Researcher: The target is HxlR, a helix-turn-helix transcriptional activator from Cyanophyceae, and the binder is an antibody Fv, numbered sequentially along each chain.

Target sequence: MVRGEKDSDCPVESAVKVLSGKWKILILWELRETPKRFAELRRGVTGITEKMLIQQLKELEKDRIIHRKDFHEMPPKVEYSLTERGRKLKPVFDALWKWGREQIQESS

Starting design: VH: QITLKESGPTLVKPTQTLTLTCTVSGFSLTEAAVNWIRQPPGKALEWLGVIVPDGIKYYNAAFMSRLTITKDNSKNQVVLTMNNMDPVDTATYYCARQDVDIDYAPFDYWGQGTLVTVSS VL: DIQMTQSPSSLSASVGDRVTITCKASQDVEEGLAWYQQKPGKAPKLLIYDATTRQTGVPDRFSGSGYGTDFTFTISSLQPEDIATYFCQQLHSGSYTFGQGTKLEIK

Co-folded model of the target and the binder:
């Protein structure tokens, strides 16, 4: 497909824009079952820096994939969870898990 | 480069009001919190209070009756006011930056501090 | 308020020694603990946050461990420039509280 003309209706391209980069899928994987605090996400996404995690969470929130709950207390307490829109990505997480697990077993 | 600098009087008489200004650079007061901390000579650090980006303030209960923190975002200034000063309030006073989006965010940048002496 | 108790209050060690400082919280603070270095006449400098994470630019001889109430700060091989007072701070709940400090001297 020639990239001279953009097709804004391409579903795969739209999904990639929302989930792009190394980190967003891994963050969403951590949020697949329960809401998480920032510290829990940082621990679960091995190798991510605090600055990068902050940026990724802001982008995911802007795209309405996650919800940020502010408890309005001191010290500041926030919690992240999947929105209804974000939860619709669970089959994608499951597919990535299955494919990835098979690749790890084959290479070992 | 992120910096913070405390300024104000270094000598205050008992019962007077202390006013200190923290001038920040390299970040916006709409992005991060600014804390006030003091350290009496040879003693532990004591947290006084914080002002967060949206202007909400939290104070240490031990100082709450005497303490006011305000800010002016356009001037990059945070102001500490502490009433009814006493010689036991002699300390080095610091302001420090804290991220508000991170759980258990530490005080990552500190001002140099200013020694305030309270004596007759 | 959560009380933070450091041990020891002072210690003396030789260059190259392994130095260990402990901090005990009166309540569970999870990983909400930071370690600071304060040299004479200077402001505190952040070394460790989230109990175990080294701040950018901090040498790898500095480390932290622990979770909940019992925390340890370690200098794996003491250097002359490490003469300072070290403080822990809890950042989990209530008023932010600091340990009383550990004054580290070189023999």

Which site are we considering?

Modeller: It spans helices bearing target Phe38, Arg42 and Ile54, strands bearing Arg68 and Tyr80, and a loop from His72 to Pro76. All structures and binding effects here are computed predictions, not measurements. Each trial edits the parent, the best design so far.

Researcher: Trial 1 is light Glu31 to Pro with light Asp50 to Glu. Is that expected to enhance or reduce affinity?

Modeller: These sit in CDR-L1 and CDR-L2, with unknown contacts because the starting design cannot be placed reliably on the target. The pair is expected to do neither. Placement remains uncertain, and the parent stays.

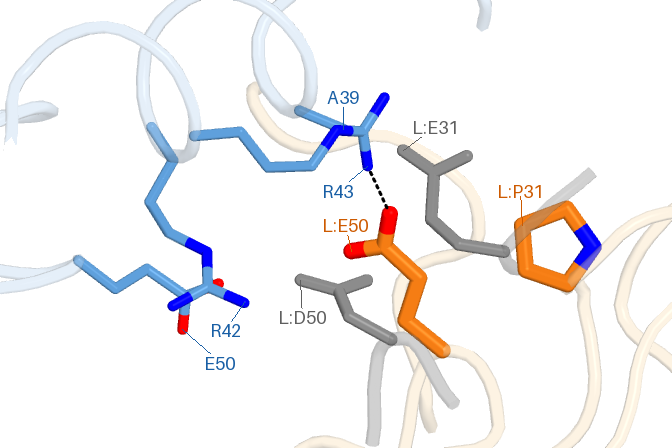
Light Asp50 to Glu and Glu31 to Pro, with old side chains gray, new ones orange, and target Ala39, Arg42, Arg43 and Glu50 blue. In every panel, a dashed line is a polar contact in that particular model; the text follows the consensus of the predictions, so the two can differ.

Researcher: Would heavy Tyr58 to Phe with light His92 to Tyr hurt how the binder sticks?

Modeller: Their original contacts, from CDR-H2 and CDR-L3, are also unknown. There is no real predicted effect, so neither is kept. Heavy Phe58 does lie against target His72, Glu73 and Met74, while light Tyr92 grazes target Pro75.

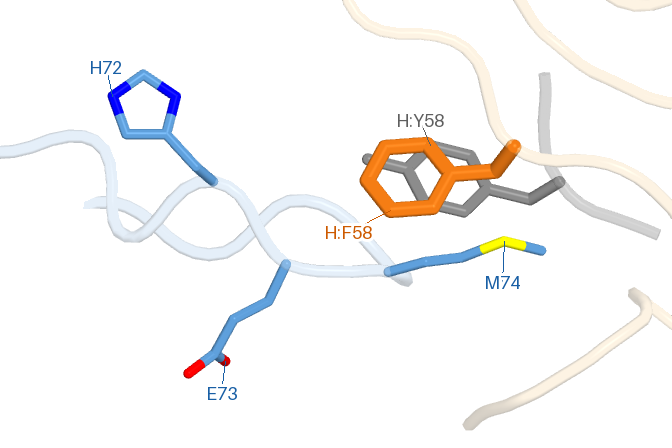
Heavy Tyr58 to Phe, with target His72, Glu73 and Met74.

Researcher: Are heavy Tyr104 to Asn, light Tyr49 to Phe and light Leu91 to Gly likely to hurt the interaction?

Modeller: They lie in CDR-H3, the framework and CDR-L3 respectively, again without known partners. The modelled interaction stays about the same. There is no dependable structure to interpret, and the parent stands.

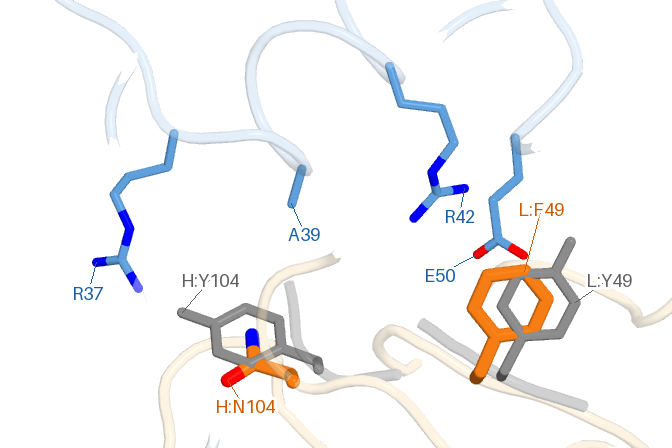
Light Tyr49 to Phe and heavy Tyr104 to Asn, with target Arg37, Ala39, Arg42 and Glu50.

Researcher: Does heavy Ala32 to Tyr, in CDR-H1, favour or disfavour binding?

Modeller: The alanine's contacts cannot be assigned. The edit favours predicted binding and is carried forward. The tyrosine makes no consistent target contact, so direct interactions don't explain the gain.

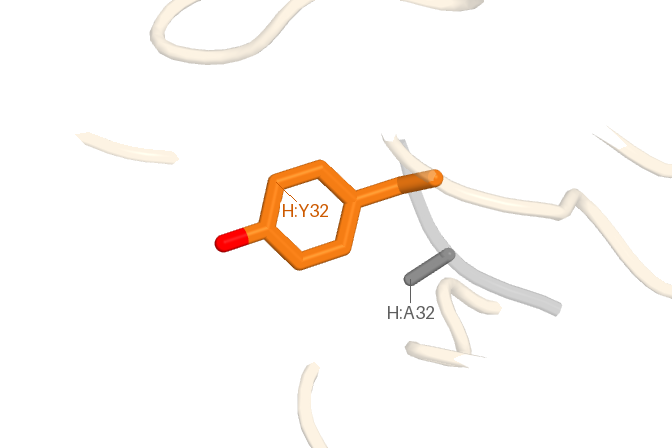
Heavy Ala32 to Tyr, with no target residue close enough to draw.

Researcher: How does heavy Asp54 to Lys with light Tyr49 to His stack up against the parent?

Modeller: Heavy Asp54, in CDR-H2, sits near the similarly charged target Asp70, and light Tyr49 rests against target Glu50. Predicted binding is roughly level, so the parent stays. The lysine finds no stable partner, the histidine only brushes target Glu50, and heavy Asp103 gains a hydrogen bond to the target Phe38 backbone. Relieved repulsion and reduced packing might cancel.

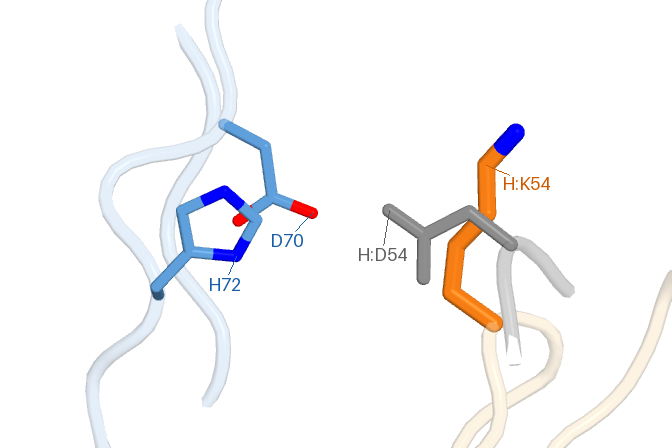
Heavy Asp54 to Lys, with target Asp70 and His72.

Researcher: Is light Tyr49 to Val alone expected to raise or lower affinity?

Modeller: Replacing that ring against target Glu50 is expected to do neither, and the edit is dropped. Valine has no lasting target contact. The heavy chain loses some contacts with target His72 and Glu73 but gains others with Phe38 and Met74, which may compensate.

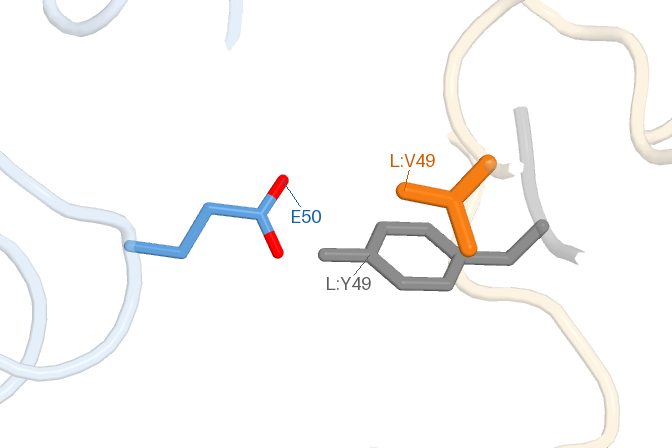
Light Tyr49 to Val, with target Glu50.

Researcher: Would heavy Asp99 to His with light Thr53 to Arg weaken the binder's hold?

Modeller: Heavy Asp99, in CDR-H3, just reaches target Ile54, while light Thr53, in CDR-L2, has no regular partner. The pair is predicted to help, and both are kept. The histidine packs against target Ile54, and the arginine against target Arg42 despite their shared charge. Hydrogen bonds also form from heavy Asp54 to target His72 and light Tyr49 to target Glu50. A ring plausibly suits hydrophobic isoleucine better than a carboxylate does, but neither edit can take sole credit.

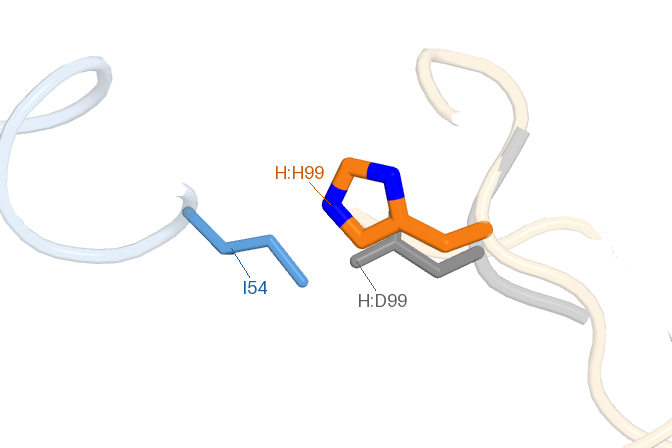
Heavy Asp99 to His, with target Ile54.

Researcher: Is heavy Asp103 to Ala likely to harm the interaction?

Modeller: This CDR-H3 aspartate lies against target Arg37 and Ala39, forming a salt bridge with the first and a hydrogen bond to the second's backbone. Yes, the edit is predicted to hurt, and it is dropped. Alanine only skims target Arg37. Losing the carboxylate's polar bonds probably outweighs new contacts elsewhere with target Ile54 and Lys58.

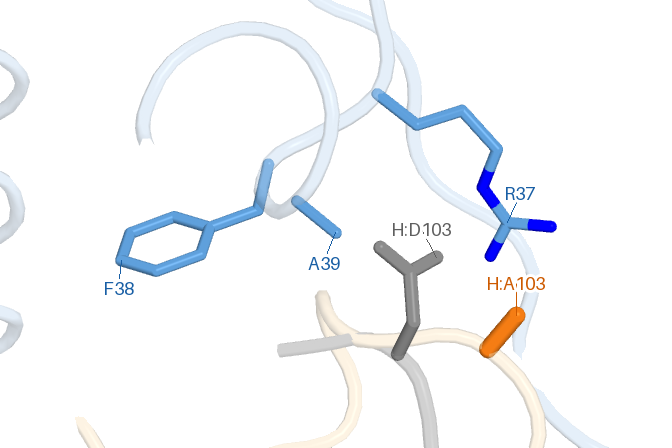
Heavy Asp103 to Ala, with target Arg37, Phe38 and Ala39.

Researcher: Comment on whether heavy Tyr58 to Trp, light Glu31 to Tyr and light Ser93 to His together favour or disfavour binding.

Modeller: Heavy Tyr58 hydrogen-bonds to the target His72 backbone and leans on target Glu73 and Met74. Light Glu31 has no settled contact, and light Ser93, in CDR-L3, grazes target Pro75. The combination favours computed binding and becomes the parent. Tryptophan keeps the packing without the hydrogen bond, while light Tyr31 and His93 brush target Ala39 and Pro75 respectively. A broader ring may cover the loop better, but the contacts don't reveal which edit matters.

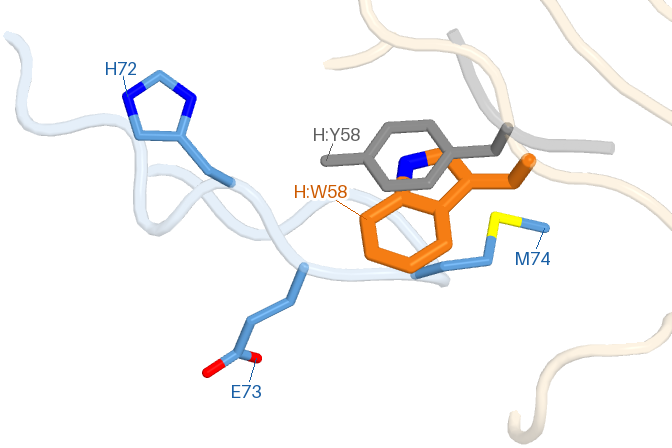
Heavy Tyr58 to Trp, with target His72, Glu73 and Met74.

Researcher: How does heavy Asp101 to Met with light Asp50 to Tyr compare with the parent?

Modeller: Heavy Asp101, in CDR-H3, forms a salt bridge with target Arg68, sits against target Val78 and Tyr80, and hydrogen-bonds to the latter. Light Asp50 pairs with target Arg42. The variant falls far behind on predicted binding and is discarded. Methionine contacts target Ile54, Leu57, Lys58 and Tyr80, and the new tyrosine meets target Ala39. That packing apparently cannot replace the lost salt bridges, though each edit's share is unclear.

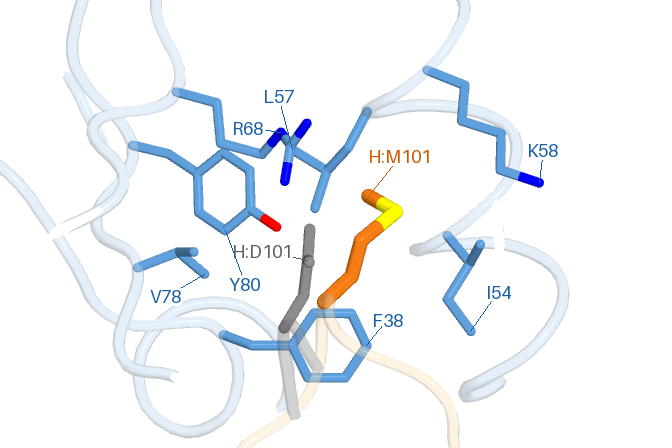
Heavy Asp101 to Met, with target residues including Ile54, Lys58, Arg68 and Tyr80.

Researcher: Is heavy Ile102 to Thr expected to enhance or reduce affinity?

Modeller: This CDR-H3 isoleucine nestles against target Phe38. The edit is expected to reduce affinity, so isoleucine stays. Threonine makes only glancing contacts with target Arg37, Phe38, Ala39 and Glu50, and heavy Asp103 loses its hold on target Ala39. A smaller, polar side chain probably fits the phenyl ring less well.

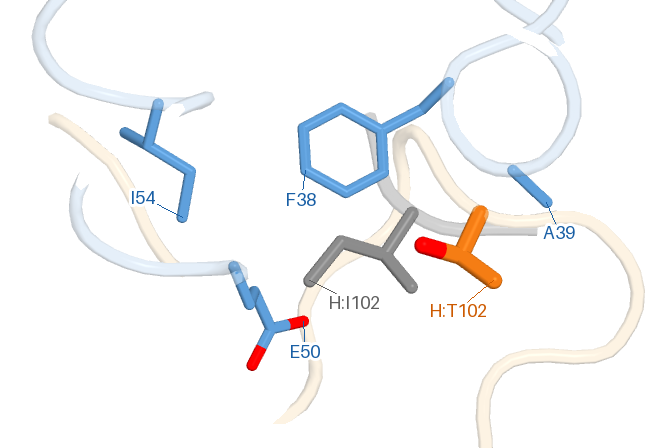
Heavy Ile102 to Thr, with target Phe38, Ala39, Glu50 and Ile54.

Researcher: Would heavy Tyr32 to Trp hurt binding?

Modeller: In this parent the tyrosine lightly touches target Ile54. No real effect is predicted, and tyrosine stays. Tryptophan has no persistent target contact, suggesting that the light touch matters little.

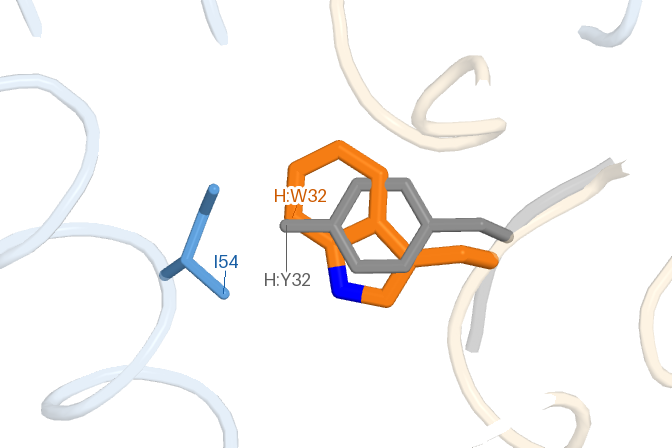
Heavy Tyr32 to Trp, with target Ile54.

Researcher: Are heavy Ile102 to Tyr, heavy Asp103 to Lys and light Tyr31 to Val likely to hurt the interaction?

Modeller: The isoleucine rests on target Phe38, the aspartate engages target Arg37 and the backbone of Phe38 and Ala39, and light Tyr31 grazes target Ala39. Yes, the predicted harm is large, and none is kept. The variant cannot be placed reliably, so its contacts are unknown. Lysine facing target Arg37 could be repelled, but the other edits may contribute.

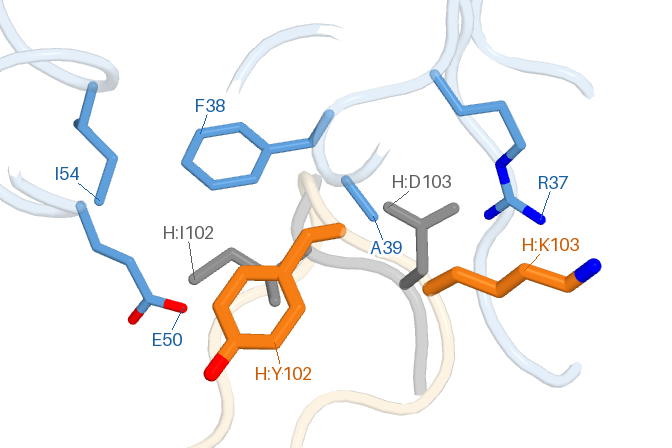
Heavy Ile102 to Tyr and Asp103 to Lys, laid onto the parent's pose, with target Arg37, Phe38, Ala39, Glu50 and Ile54.

Researcher: Do heavy Ile56 to Arg, heavy Trp58 to Tyr and heavy His99 to Asn favour or disfavour binding?

Modeller: The CDR-H2 isoleucine lies against target His72, the tryptophan against target Glu73 and Met74, and the histidine against target Ile54. The set disfavours modelled binding, so the parent stays. Arginine adds a salt bridge to target Asp70, and both it and tyrosine hydrogen-bond to target His72. However, asparagine hardly reaches target Ile54, and heavy Asp54 loses its bond to target His72. Those losses may outweigh the gains, though no edit is isolated.

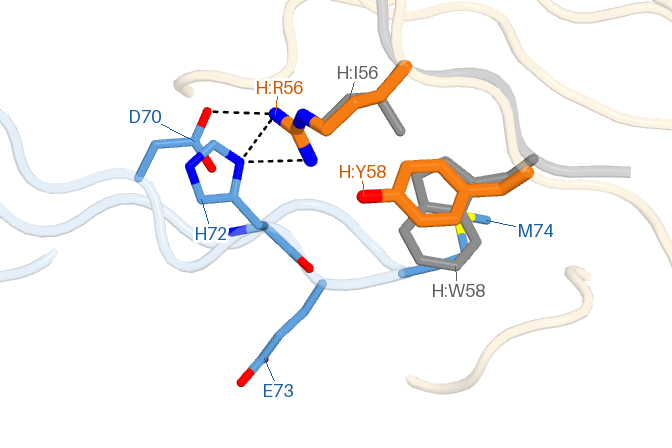
Heavy Trp58 to Tyr and Ile56 to Arg, with target Asp70, His72, Glu73 and Met74.

Researcher: How does heavy Asp101 to Tyr alone stack up against the parent?

Modeller: It replaces the aspartate that engages target Arg68, Val78 and Tyr80. Predicted binding is far behind, and aspartate stays. Tyrosine lies against target Arg68 without the salt bridge or the hydrogen bond to target Tyr80. As with methionine, bulk seems a poor substitute for this carboxylate.

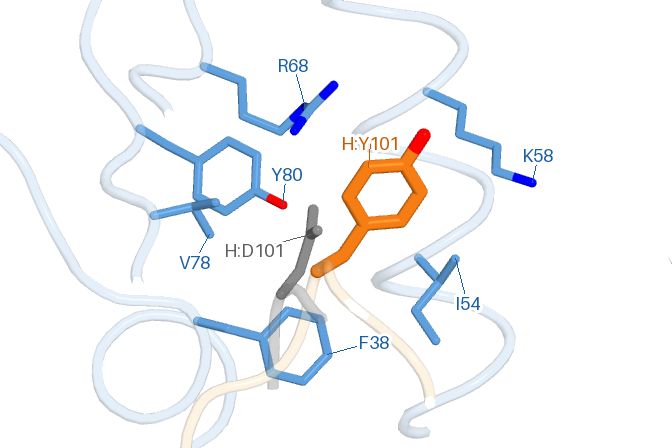
Heavy Asp101 to Tyr, with target residues including Arg68, Val78 and Tyr80.

Researcher: Which design is best overall?

Modeller: The one carrying heavy Tyr32, Trp58 and His99 with light Tyr31, Arg53 and His93. Its predicted binding is far better than the start's, and its interface is modelled with confidence.

Final design: VH: QITLKESGPTLVKPTQTLTLTCTVSGFSLTEYAVNWIRQPPGKALEWLGVIVPDGIKWYNAAFMSRLTITKDNSKNQVVLTMNNMDPVDTATYYCARQHVDIDYAPFDYWGQGTLVTVSS VL: DIQMTQSPSSLSASVGDRVTITCKASQDVEYGLAWYQQKPGKAPKLLIYDATRRQTGVPDRFSGSGYGTDFTFTISSLQPEDIATYFCQQLHHGSYTFGQGTKLEIK

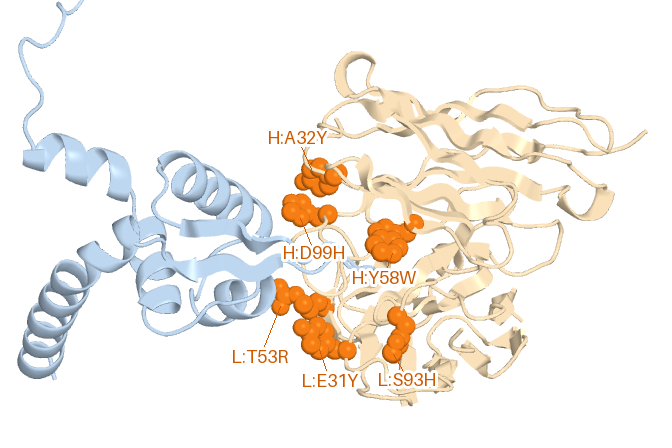
The whole final complex, with the target pale blue, the binder pale orange and side chains that differ from the start as orange spheres.

Researcher: What does this target want from a binder?

Modeller: The predictions chiefly favour a CDR-H3 with a hydrophobic residue between two acids: heavy Asp101 for target Arg68 and Tyr80, heavy Ile102 for target Phe38, and heavy Asp103 for target Arg37 and the adjoining backbone. Single edits support each, as well as an aromatic at heavy position 32, whose role is unexplained.

Heavy His99 against target Ile54, heavy Trp58 against target Glu73 and Met74, and light Asp50 and Arg53 beside target Arg42 have support only from combined edits. Light position 49 appears tolerant. The predictions argue against removing either of those two CDR-H3 acids, making heavy position 102 small and polar, or assuming that extra contacts mean tighter binding.